Sequence variants of an antibody Fv directed against PP_4590

The target was the YcgL domain-containing protein PP_4590, represented by the sequence: MKRICSIYKSPRKNEMYLYVLKADGLERVPEGLLPFFGTPVHAFDLVLTPERKLAREDITKVLENLESQGYHLQMPPLEDEYIEHLPEELLRRNDPV

The starting Fv, numbered sequentially along each of VH and VL, was: VH: EVQLVQSGAEVKKPGASVKVSCKASGYTISYFNMHWVRQAPGQGLEWIGYIEVGSGKPTYRRKFQGRVTMTADTSTSTVYMELSSLRSEDTAVYYCAREPFIPKIILYWGQGTLVTVSS VL: DVQVTQSPSSLSASVGDRVTITCRSSQSLIDSAGINLLSWYLHKPGKAPQLLIYEGSYRLSGVPDRFSGSGSGTDFTLTISSLQPEDFATYYCQQDYSDLPTFGQGTKVEIK

Computed backbone of the complex, before any changes:
């Protein structure tokens, strides 16, 4: 099934991206995430399918997160350094595989 | 912010080699491919190849196979392109460029390095 | 090798004109996911190339909405709906379907 996804970049952290379904926009993003992420800056709209390859993310996990919670947070490389500053609830939702 | 800063202009004689550097900042280079593109005077853009920085594996356009070597030094966050057996036709501005997280899209570019090959 | 050919090679137009540039591929650029692997770039002398349109028709954030991409498969079009003075540049299409990406030969747009 094709999904149109909007991808936002963080103005505070290079290489941190927030994926949402375009139809939902940011409405399903936890309020606690936005102060940490900063005001989201739109970067791309993409058609996501199970066959699509992403450079640094597993498409299956991205699609699962979009369906189940309405967003997917892609952390920068060396994400352990940044995890210490996330709210506990968000850490449980986006634990590394 | 992501930045790619290239080495300065070079003047070379035919038959020599040139090594252009591209220093990256704002990200960890081992996670992304680095492309090299050139533009000769009065010509269009020409893709040269790319290097998978994490593995060190390059892929070159057939035209350049045997004359180009791409390498990376992750400790200095620098990618290199060396072109040997230079000819006057190799006079061009050479760009490094990084993919974003979407494969096959080139978004971030260096400022360009002019290489002049004078006979 | 997948080759892309642009038309015209150059053009002159006035501010406010609608400009159309075409890109034709030697084979279909649609991948197994149904995505057109064709991008459009703007290149000004002394500056790095700038991505405008990706995947046939998607405009990069920050690119003015006067730029649009259309087409599918083998035939693609870049349209500038109302040419502005800053749009003087050379425009390139790029296929990324094959393992070896290639650029079109470029279209130089001159503003009178």
């Amino acid at each position: 099934m094709k999904r149109i996804c909007s991808i936002y970049k963080s103005p505070r952290k290079n290489e941190m991206y927030l994926y949402v379904l375009k139809a939902d926009g940011l409405e399903r993003v936890p309020e606690g995430l936005l102060p940490f992420f900063g005001t989201p800056v739109h970067a791309f709209d993409l058609v996501l399918t199970p066959e699509r390859k992403l450079a640094r993310e597993d498409i299956t996990k991205v699609l699962e997160n979009l369906e189940s919670q309405g967003y997917h947070l892609q952390m920068p490389p060396l994400e352990d350094e940044y995890i210490e500053h996330l709210p506990e609830e968000l850490l449980r939702r986006n634990d590394p595989v | 912010e992501v930045q790619l800063v290239q080495s300065g202009a070079e003047v070379k004689k035919p038959g020599a080699s040139v090594k252009v550097s591209c220093k990256a900042s704002g990200y960890t280079i081992s996670y992304f491919n680095m492309h090299w593109v050139r533009q000769a005077p009065g010509q269009g853009l020409e893709w040269i190849g790319y290097i998978e920085v994490g593995s060190g594996k390059p892929t070159y356009r057939r035209k350049f196979q045997g004359r180009v070597t791409m390498t990376a030094d992750t400790s200095t966050s620098t990618v290199y392109m060396e072109l040997s057996s230079l000819r006057s036709e190799d006079t061009a501005v050479y760009y490094c460029a990084r993919e974003p997280f979407i494969p096959k899209i080139i978004l971030y570019w260096g400022q360009g390095t002019l290489v002049t090959v004078s006979s | 090798d997948v080759q892309v050919t642009q038309s015209p090679s150059s053009l002159s137009a006035s501010v406010g004109d609608r400009v159309t540039i075409t890109c034709r591929s030697s084979q279909s650029l649609i991948d197994s996911a149904g995505i057109n692997l064709l991008s459009w770039y703007l290149h000004k002398p002394g500056k790095a190339p700038q991505l405008l349109i990706y995947e046939g028709s998607y405009r990069l954030s920050g690119v003015p909405d006067r730029f649009s991409g259309s087409g599918s498969g083998t035939d693609f079009t870049l349209t500038i709906s109302s040419l502005q003075p800053e749009d003087f540049a050379t425009y390139y299409c790029q296929q990324d379907y094959s393992d070896l990406p290639t650029f079109g030969q470029g279209t130089k747009v001159e503003i009178k």

No experimental measurements were used, and all structures and binding effects were computational predictions.

Following VH Y108I, predicted binding to the target was enhanced. Tyr108 in CDR-H3 had only grazed target Tyr17, and isoleucine made no persistent contact, so the contacts did not explain the gain. This variant became the parent sequence.

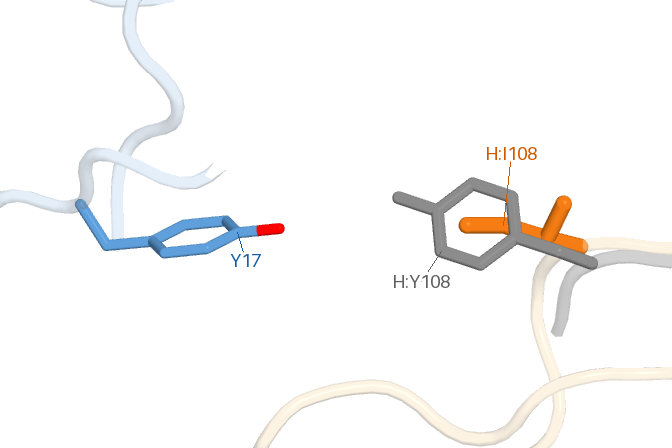
VH Y108I and target Tyr17, with the old side chain in gray, the new one in orange and the target in blue. In every panel, a dashed line is a polar contact in that particular model; only those that persist from model to model count as bonds in the text.

Predicted binding strength for the VH L107Y variant was lower than for the parent sequence. Leu107 in CDR-H3 had rested against target Phe44, whereas tyrosine found no lasting partner. VH Phe101 also lost its contact with target Ile7 and its backbone hydrogen bond to Ala55, although other contacts formed. The larger side chain may have displaced the loop, and leucine was retained.

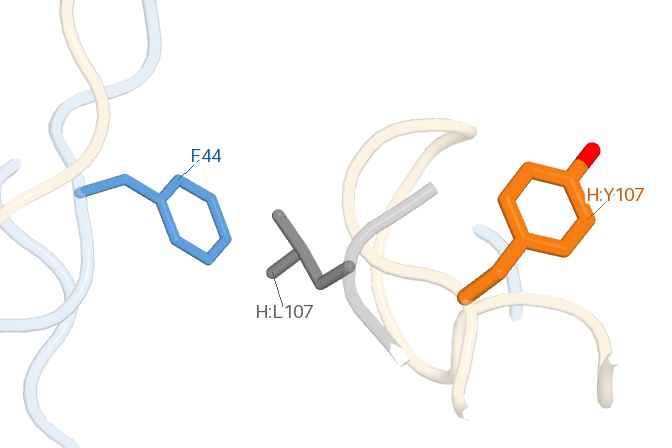
VH L107Y beside target Phe44.

Modelled binding with VH G26Y worsened. The backbone of Gly26 in CDR-H1 had hydrogen-bonded to target Asn14, while tyrosine merely lay against that residue. Glycine, which was kept, may have allowed a backbone conformation needed for the bond.

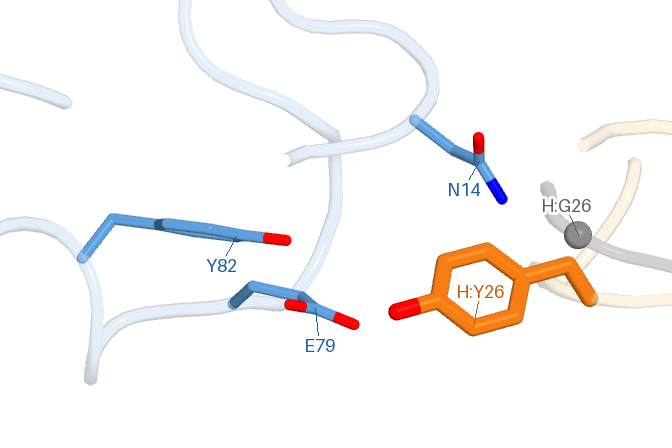
VH G26Y with target Asn14, Glu79 and Tyr82.

Following VH Y27V and VL I35D, predicted binding was greatly reduced, and both were discarded. Tyr27 in CDR-H1 had contacted target Glu15, and Ile35 in CDR-L1 had leaned on target Arg52. Aspartate might in principle pair with arginine, but the variant could not be placed reliably on the target, and neither mutation could be singled out.

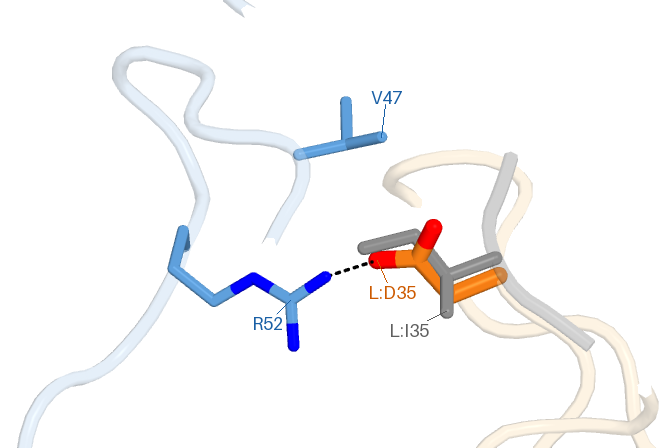
VL I35D with target Val47 and Arg52.

Computed binding strength for the VL Y58R variant was far lower than for the parent sequence. Tyr58 in CDR-L2 had packed against target Val47, and arginine gave no dependable model of the complex. A flexible, charged side chain was probably ill suited to this nonpolar contact, and it was not adopted.

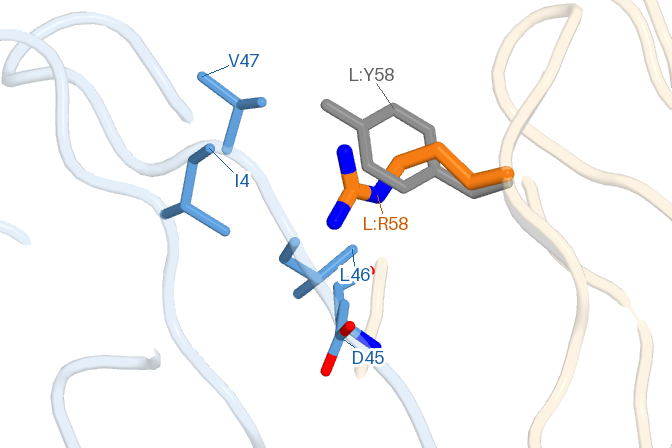
VL Y58R, overlaid on the earlier design's pose, with target Ile4, Asp45, Leu46 and Val47.

Predicted binding with VL L60W worsened sharply. Leu60 in CDR-L2 had sat against target Phe44, but with tryptophan the orientation of the Fv became uncertain. The indole ring may have been too large for the space, and leucine remained.

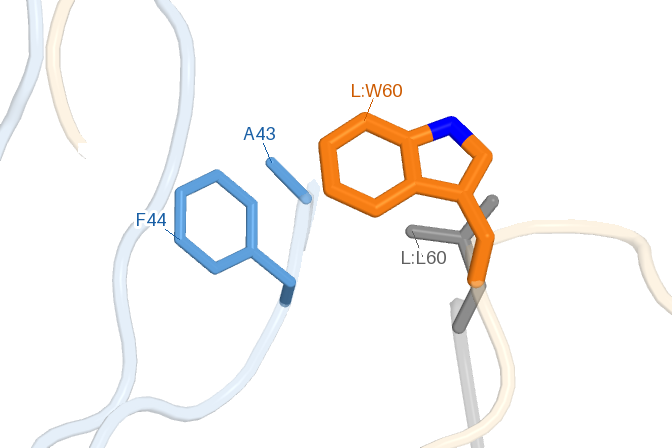
VL L60W with target Ala43 and Phe44.

Following VH F101L, modelled binding was reduced. Phe101 in CDR-H3 had nestled among target Ile7, Tyr17 and Tyr19 and formed a backbone hydrogen bond with Ala55. Leucine kept only Tyr17 of these partners and added Arg56, while VH Leu107 lost target Phe44. In this loop arrangement the smaller side chain apparently filled the site less well, and the parent sequence stood.

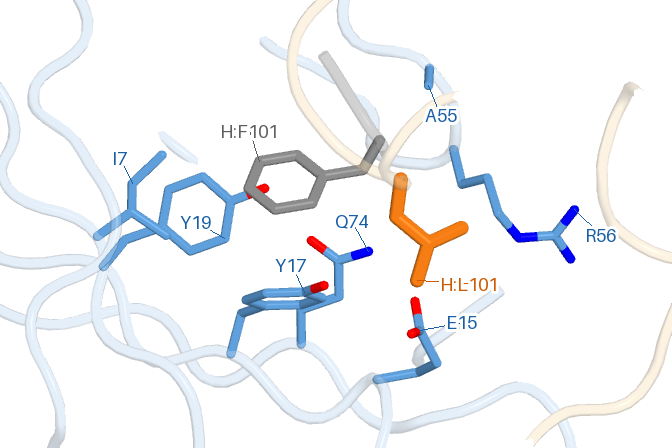
VH F101L with target Ile7, Tyr17, Tyr19, Ala55 and Arg56.

Predicted binding strength for the variant carrying VH Y31F and P103I was higher than for the parent sequence, and both were carried forward. Phe31 in CDR-H1 preserved the contact with target Pro77 and gained a backbone hydrogen bond to Arg56. In CDR-H3, Pro103 had only brushed target Lys53, Leu54 and Ala55, whereas isoleucine reached Phe44 and Leu46, plausibly burying more nonpolar surface. The loop also shifted: VH Phe101 gained target Glu15, Arg56 and Pro77, leaving Ile7 and the Ala55 bond to VH Ile102.

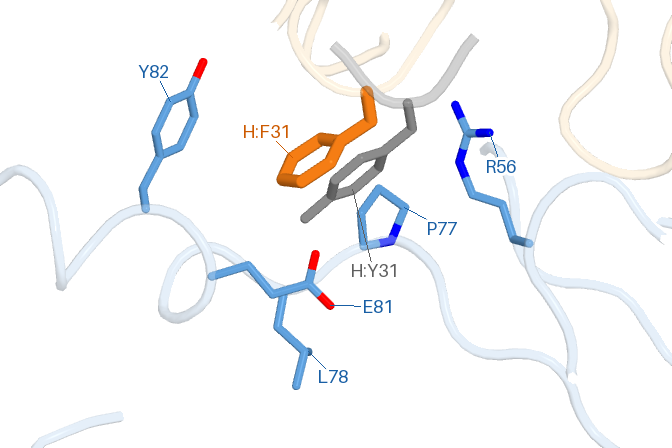
VH Y31F with target Arg56, Pro77, Leu78 and Glu81.

Computed binding with VH T28E and I102W worsened greatly, and neither was kept. Position 28 in CDR-H1 made no stable contact before or after. Ile102 had touched target Ile7, Tyr17, Tyr19 and Phe44; tryptophan lost Tyr19, added Ala43 and Leu46, and preserved the Ala55 bond. These contacts did not explain the loss, although crowding by tryptophan or repulsion between glutamate and acidic target residues was possible.

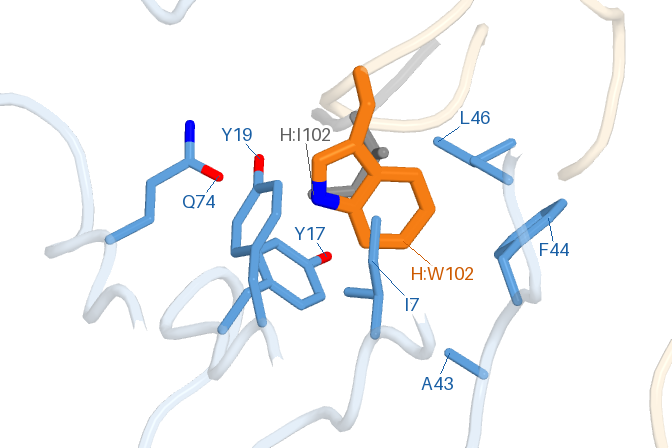
VH I102W with target Ile7, Tyr17, Tyr19, Phe44 and Leu46.

Following VL Y54R and S61E, predicted binding was much reduced, and the pair was dropped. At framework position 54, arginine maintained the contact with target Phe44 and the hydrogen bond to the Asp45 backbone, but brought positive charge near target Arg52. Glu61 in CDR-L2 still bonded to target His42, though no longer to its backbone. VH Pro100, Ile103 and Ile105 all lost target Phe44, so repulsion and looser packing may both have contributed.

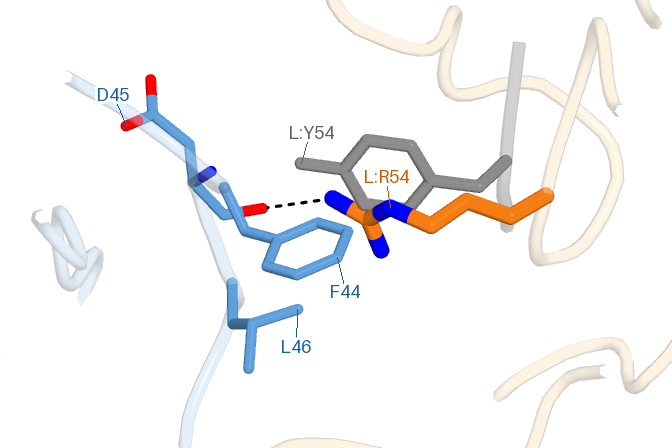
VL Y54R with target Phe44, Asp45 and Leu46.

Modelled binding strength for the variant carrying VH S30I and VL S61T was lower than for the parent sequence, which was retained. Neither residue at CDR-H1 position 30 engaged the target consistently. VL Thr61 kept the hydrogen bond to the target His42 side chain, but bonded to the backbone of Ala43 in place of that of His42. This geometry may have been less favorable, although the mutations were not separated.

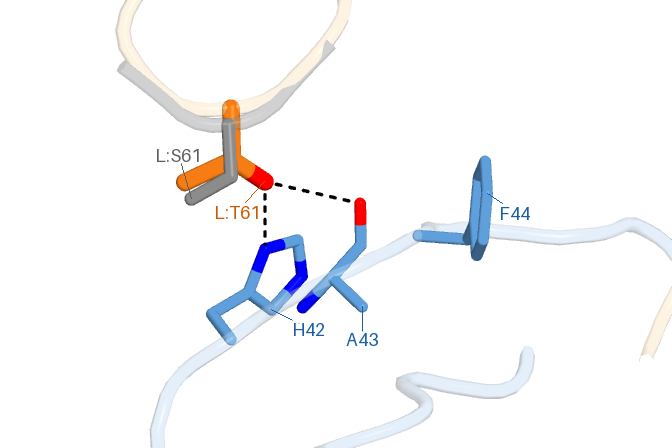
VL S61T with target His42, Ala43 and Phe44.

Predicted binding with VH P100F worsened. Phenylalanine at this CDR-H3 position kept the contact with target Phe44 and added Tyr17. However, VH Ile105 and VL Leu60 lost Phe44, and VH Ile102 lost target Ile7. The ring seemed to displace its neighbors, and proline was kept.

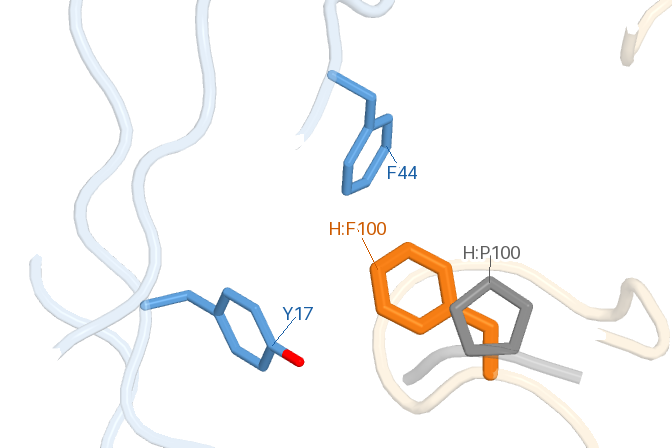
VH P100F with target Tyr17 and Phe44.

Following VH F101W and I105V, computed binding was reduced, and both were set aside. Tryptophan retained target Tyr17, Arg56, Gln74 and Pro77 but lost Glu15. Further along CDR-H3, the shorter valine no longer reached target Phe44. Either loss could have accounted for the result.

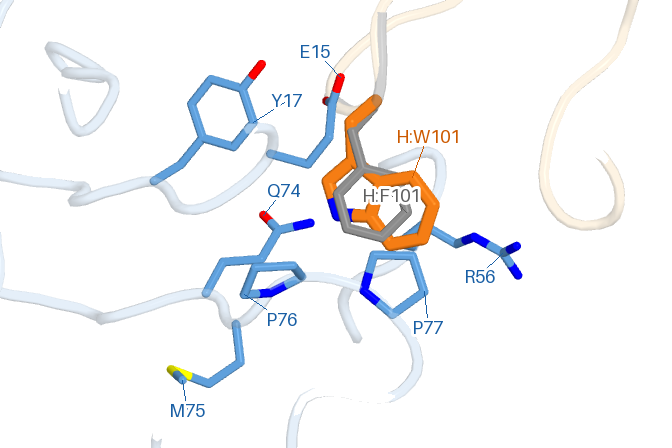
VH F101W with target Glu15, Tyr17, Arg56, Gln74 and Pro77.

Predicted binding strength for the VH F31Y variant was about level with the parent sequence, so Phe31 stayed. Tyrosine touched target Pro77 and Leu78 but lacked the backbone bond to Arg56. This reversion suggested that P103I had supplied most of the earlier paired gain.

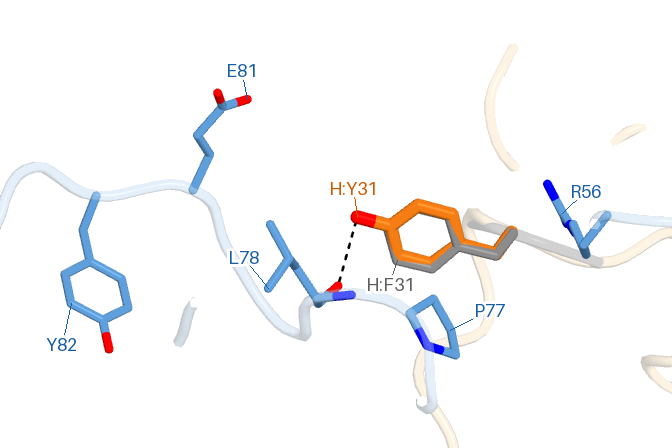
VH F31Y with target Arg56, Pro77 and Leu78.

Modelled binding with VH F101K and I102V held roughly steady, and the parent sequence was unchanged. Lysine gave up packing on target Glu15, Tyr17 and Pro77, but kept Arg56 and formed a backbone hydrogen bond to Gln74. Valine retained target Tyr17, Phe44 and the Ala55 bond while losing Ile7 and Tyr19. New contacts from VH Phe32 to target Pro77 and from VH Leu107 to Phe44 may have compensated.

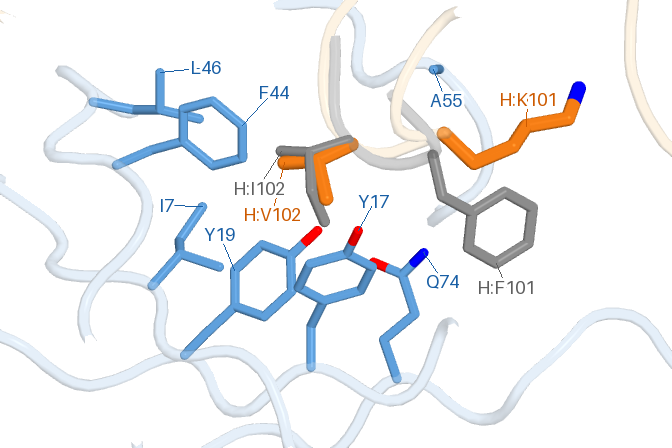
VH F101K and I102V with target Ile7, Tyr17, Tyr19, Phe44, Ala55 and Gln74.

Following VH F101L and VL Y58F, predicted binding was enhanced, and both entered the parent sequence. Leu101 packed only against target Pro77 but made a backbone hydrogen bond to Gln74, while VH Ile103 lost target Phe44. VL Phe58 contacted target Asp45 and Val47 as tyrosine had, suggesting that the hydroxyl was dispensable. F101L had been unfavorable earlier, perhaps because position 101 then filled the site now held by VH Ile102. The gain could not be assigned to either mutation alone.

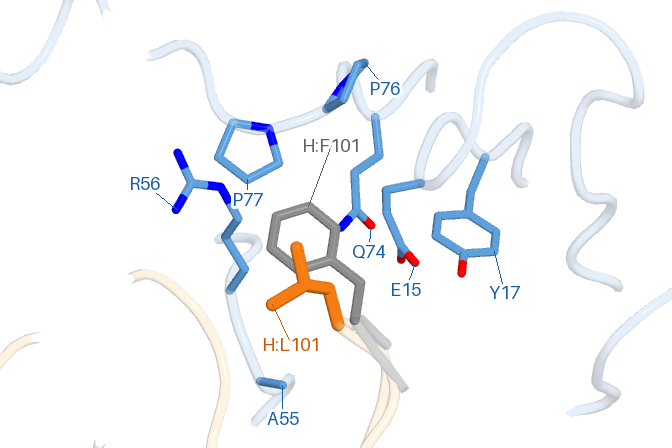
VH F101L with target Glu15, Tyr17, Arg56, Gln74 and Pro77.

Computed binding strength for the variant carrying VH I102Y and VL E55Q was far lower than for the parent sequence, and it was rejected. Ile102 had occupied the site at target Ile7, Tyr17, Tyr19 and Phe44, and Glu55 in CDR-L2 had formed a salt bridge with target Arg52. No reliable complex emerged, leaving added bulk and lost charge as possible causes.

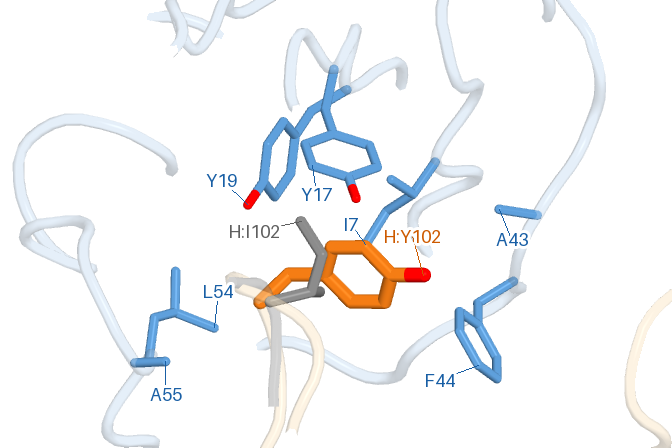
VH I102Y with target Ile7, Tyr17, Tyr19, Phe44 and Ala55.

The best design overall carried VH Y31F, F101L, P103I and Y108I together with VL Y58F. It had a confidently modelled interface and was predicted to bind far better than the starting Fv. Its sequence was: VH: EVQLVQSGAEVKKPGASVKVSCKASGYTISFFNMHWVRQAPGQGLEWIGYIEVGSGKPTYRRKFQGRVTMTADTSTSTVYMELSSLRSEDTAVYYCAREPLIIKIILIWGQGTLVTVSS VL: DVQVTQSPSSLSASVGDRVTITCRSSQSLIDSAGINLLSWYLHKPGKAPQLLIYEGSFRLSGVPDRFSGSGSGTDFTLTISSLQPEDFATYYCQQDYSDLPTFGQGTKVEIK

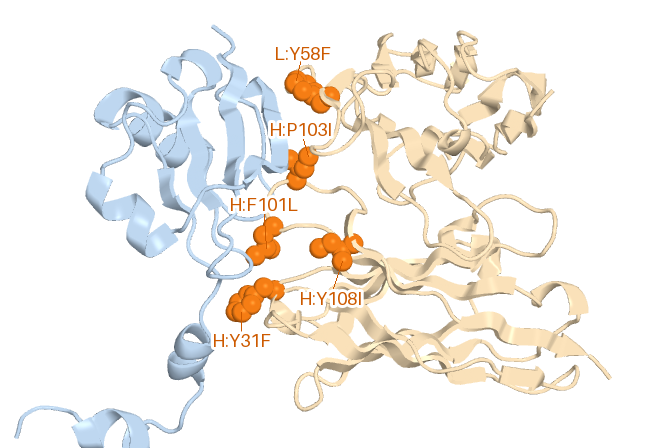
The final complex, with the target in pale blue, the Fv in pale orange and side chains differing from the start as orange spheres.

Taken together, the predictions favored compact nonpolar side chains around target Phe44 and Leu46, supplied by VH Pro100, Ile103 and Ile105 and VL Leu60, with VH Ile102 reaching target Ile7, Tyr17 and Tyr19 and bonding to the Ala55 backbone. Aromatic rings suited VL positions 54 and 58 and VH position 31, whereas the preference at VH position 101 appeared to depend on context. The favored polar contacts were salt bridges from VH Arg98 to target Glu15 and from VL Glu55 to target Arg52, and hydrogen bonds from the small VH Gly26 and VL Ser61 to target Asn14 and His42, respectively. The predictions disfavored large rings at VH positions 26, 100 and 107 and VL position 60, and arginine at VL position 58. Less certainly, because the evidence came from paired mutations, they also argued against rings at VH position 102, arginine at VL position 54, aspartate at VL position 35 and loss of the charge on VL Glu55.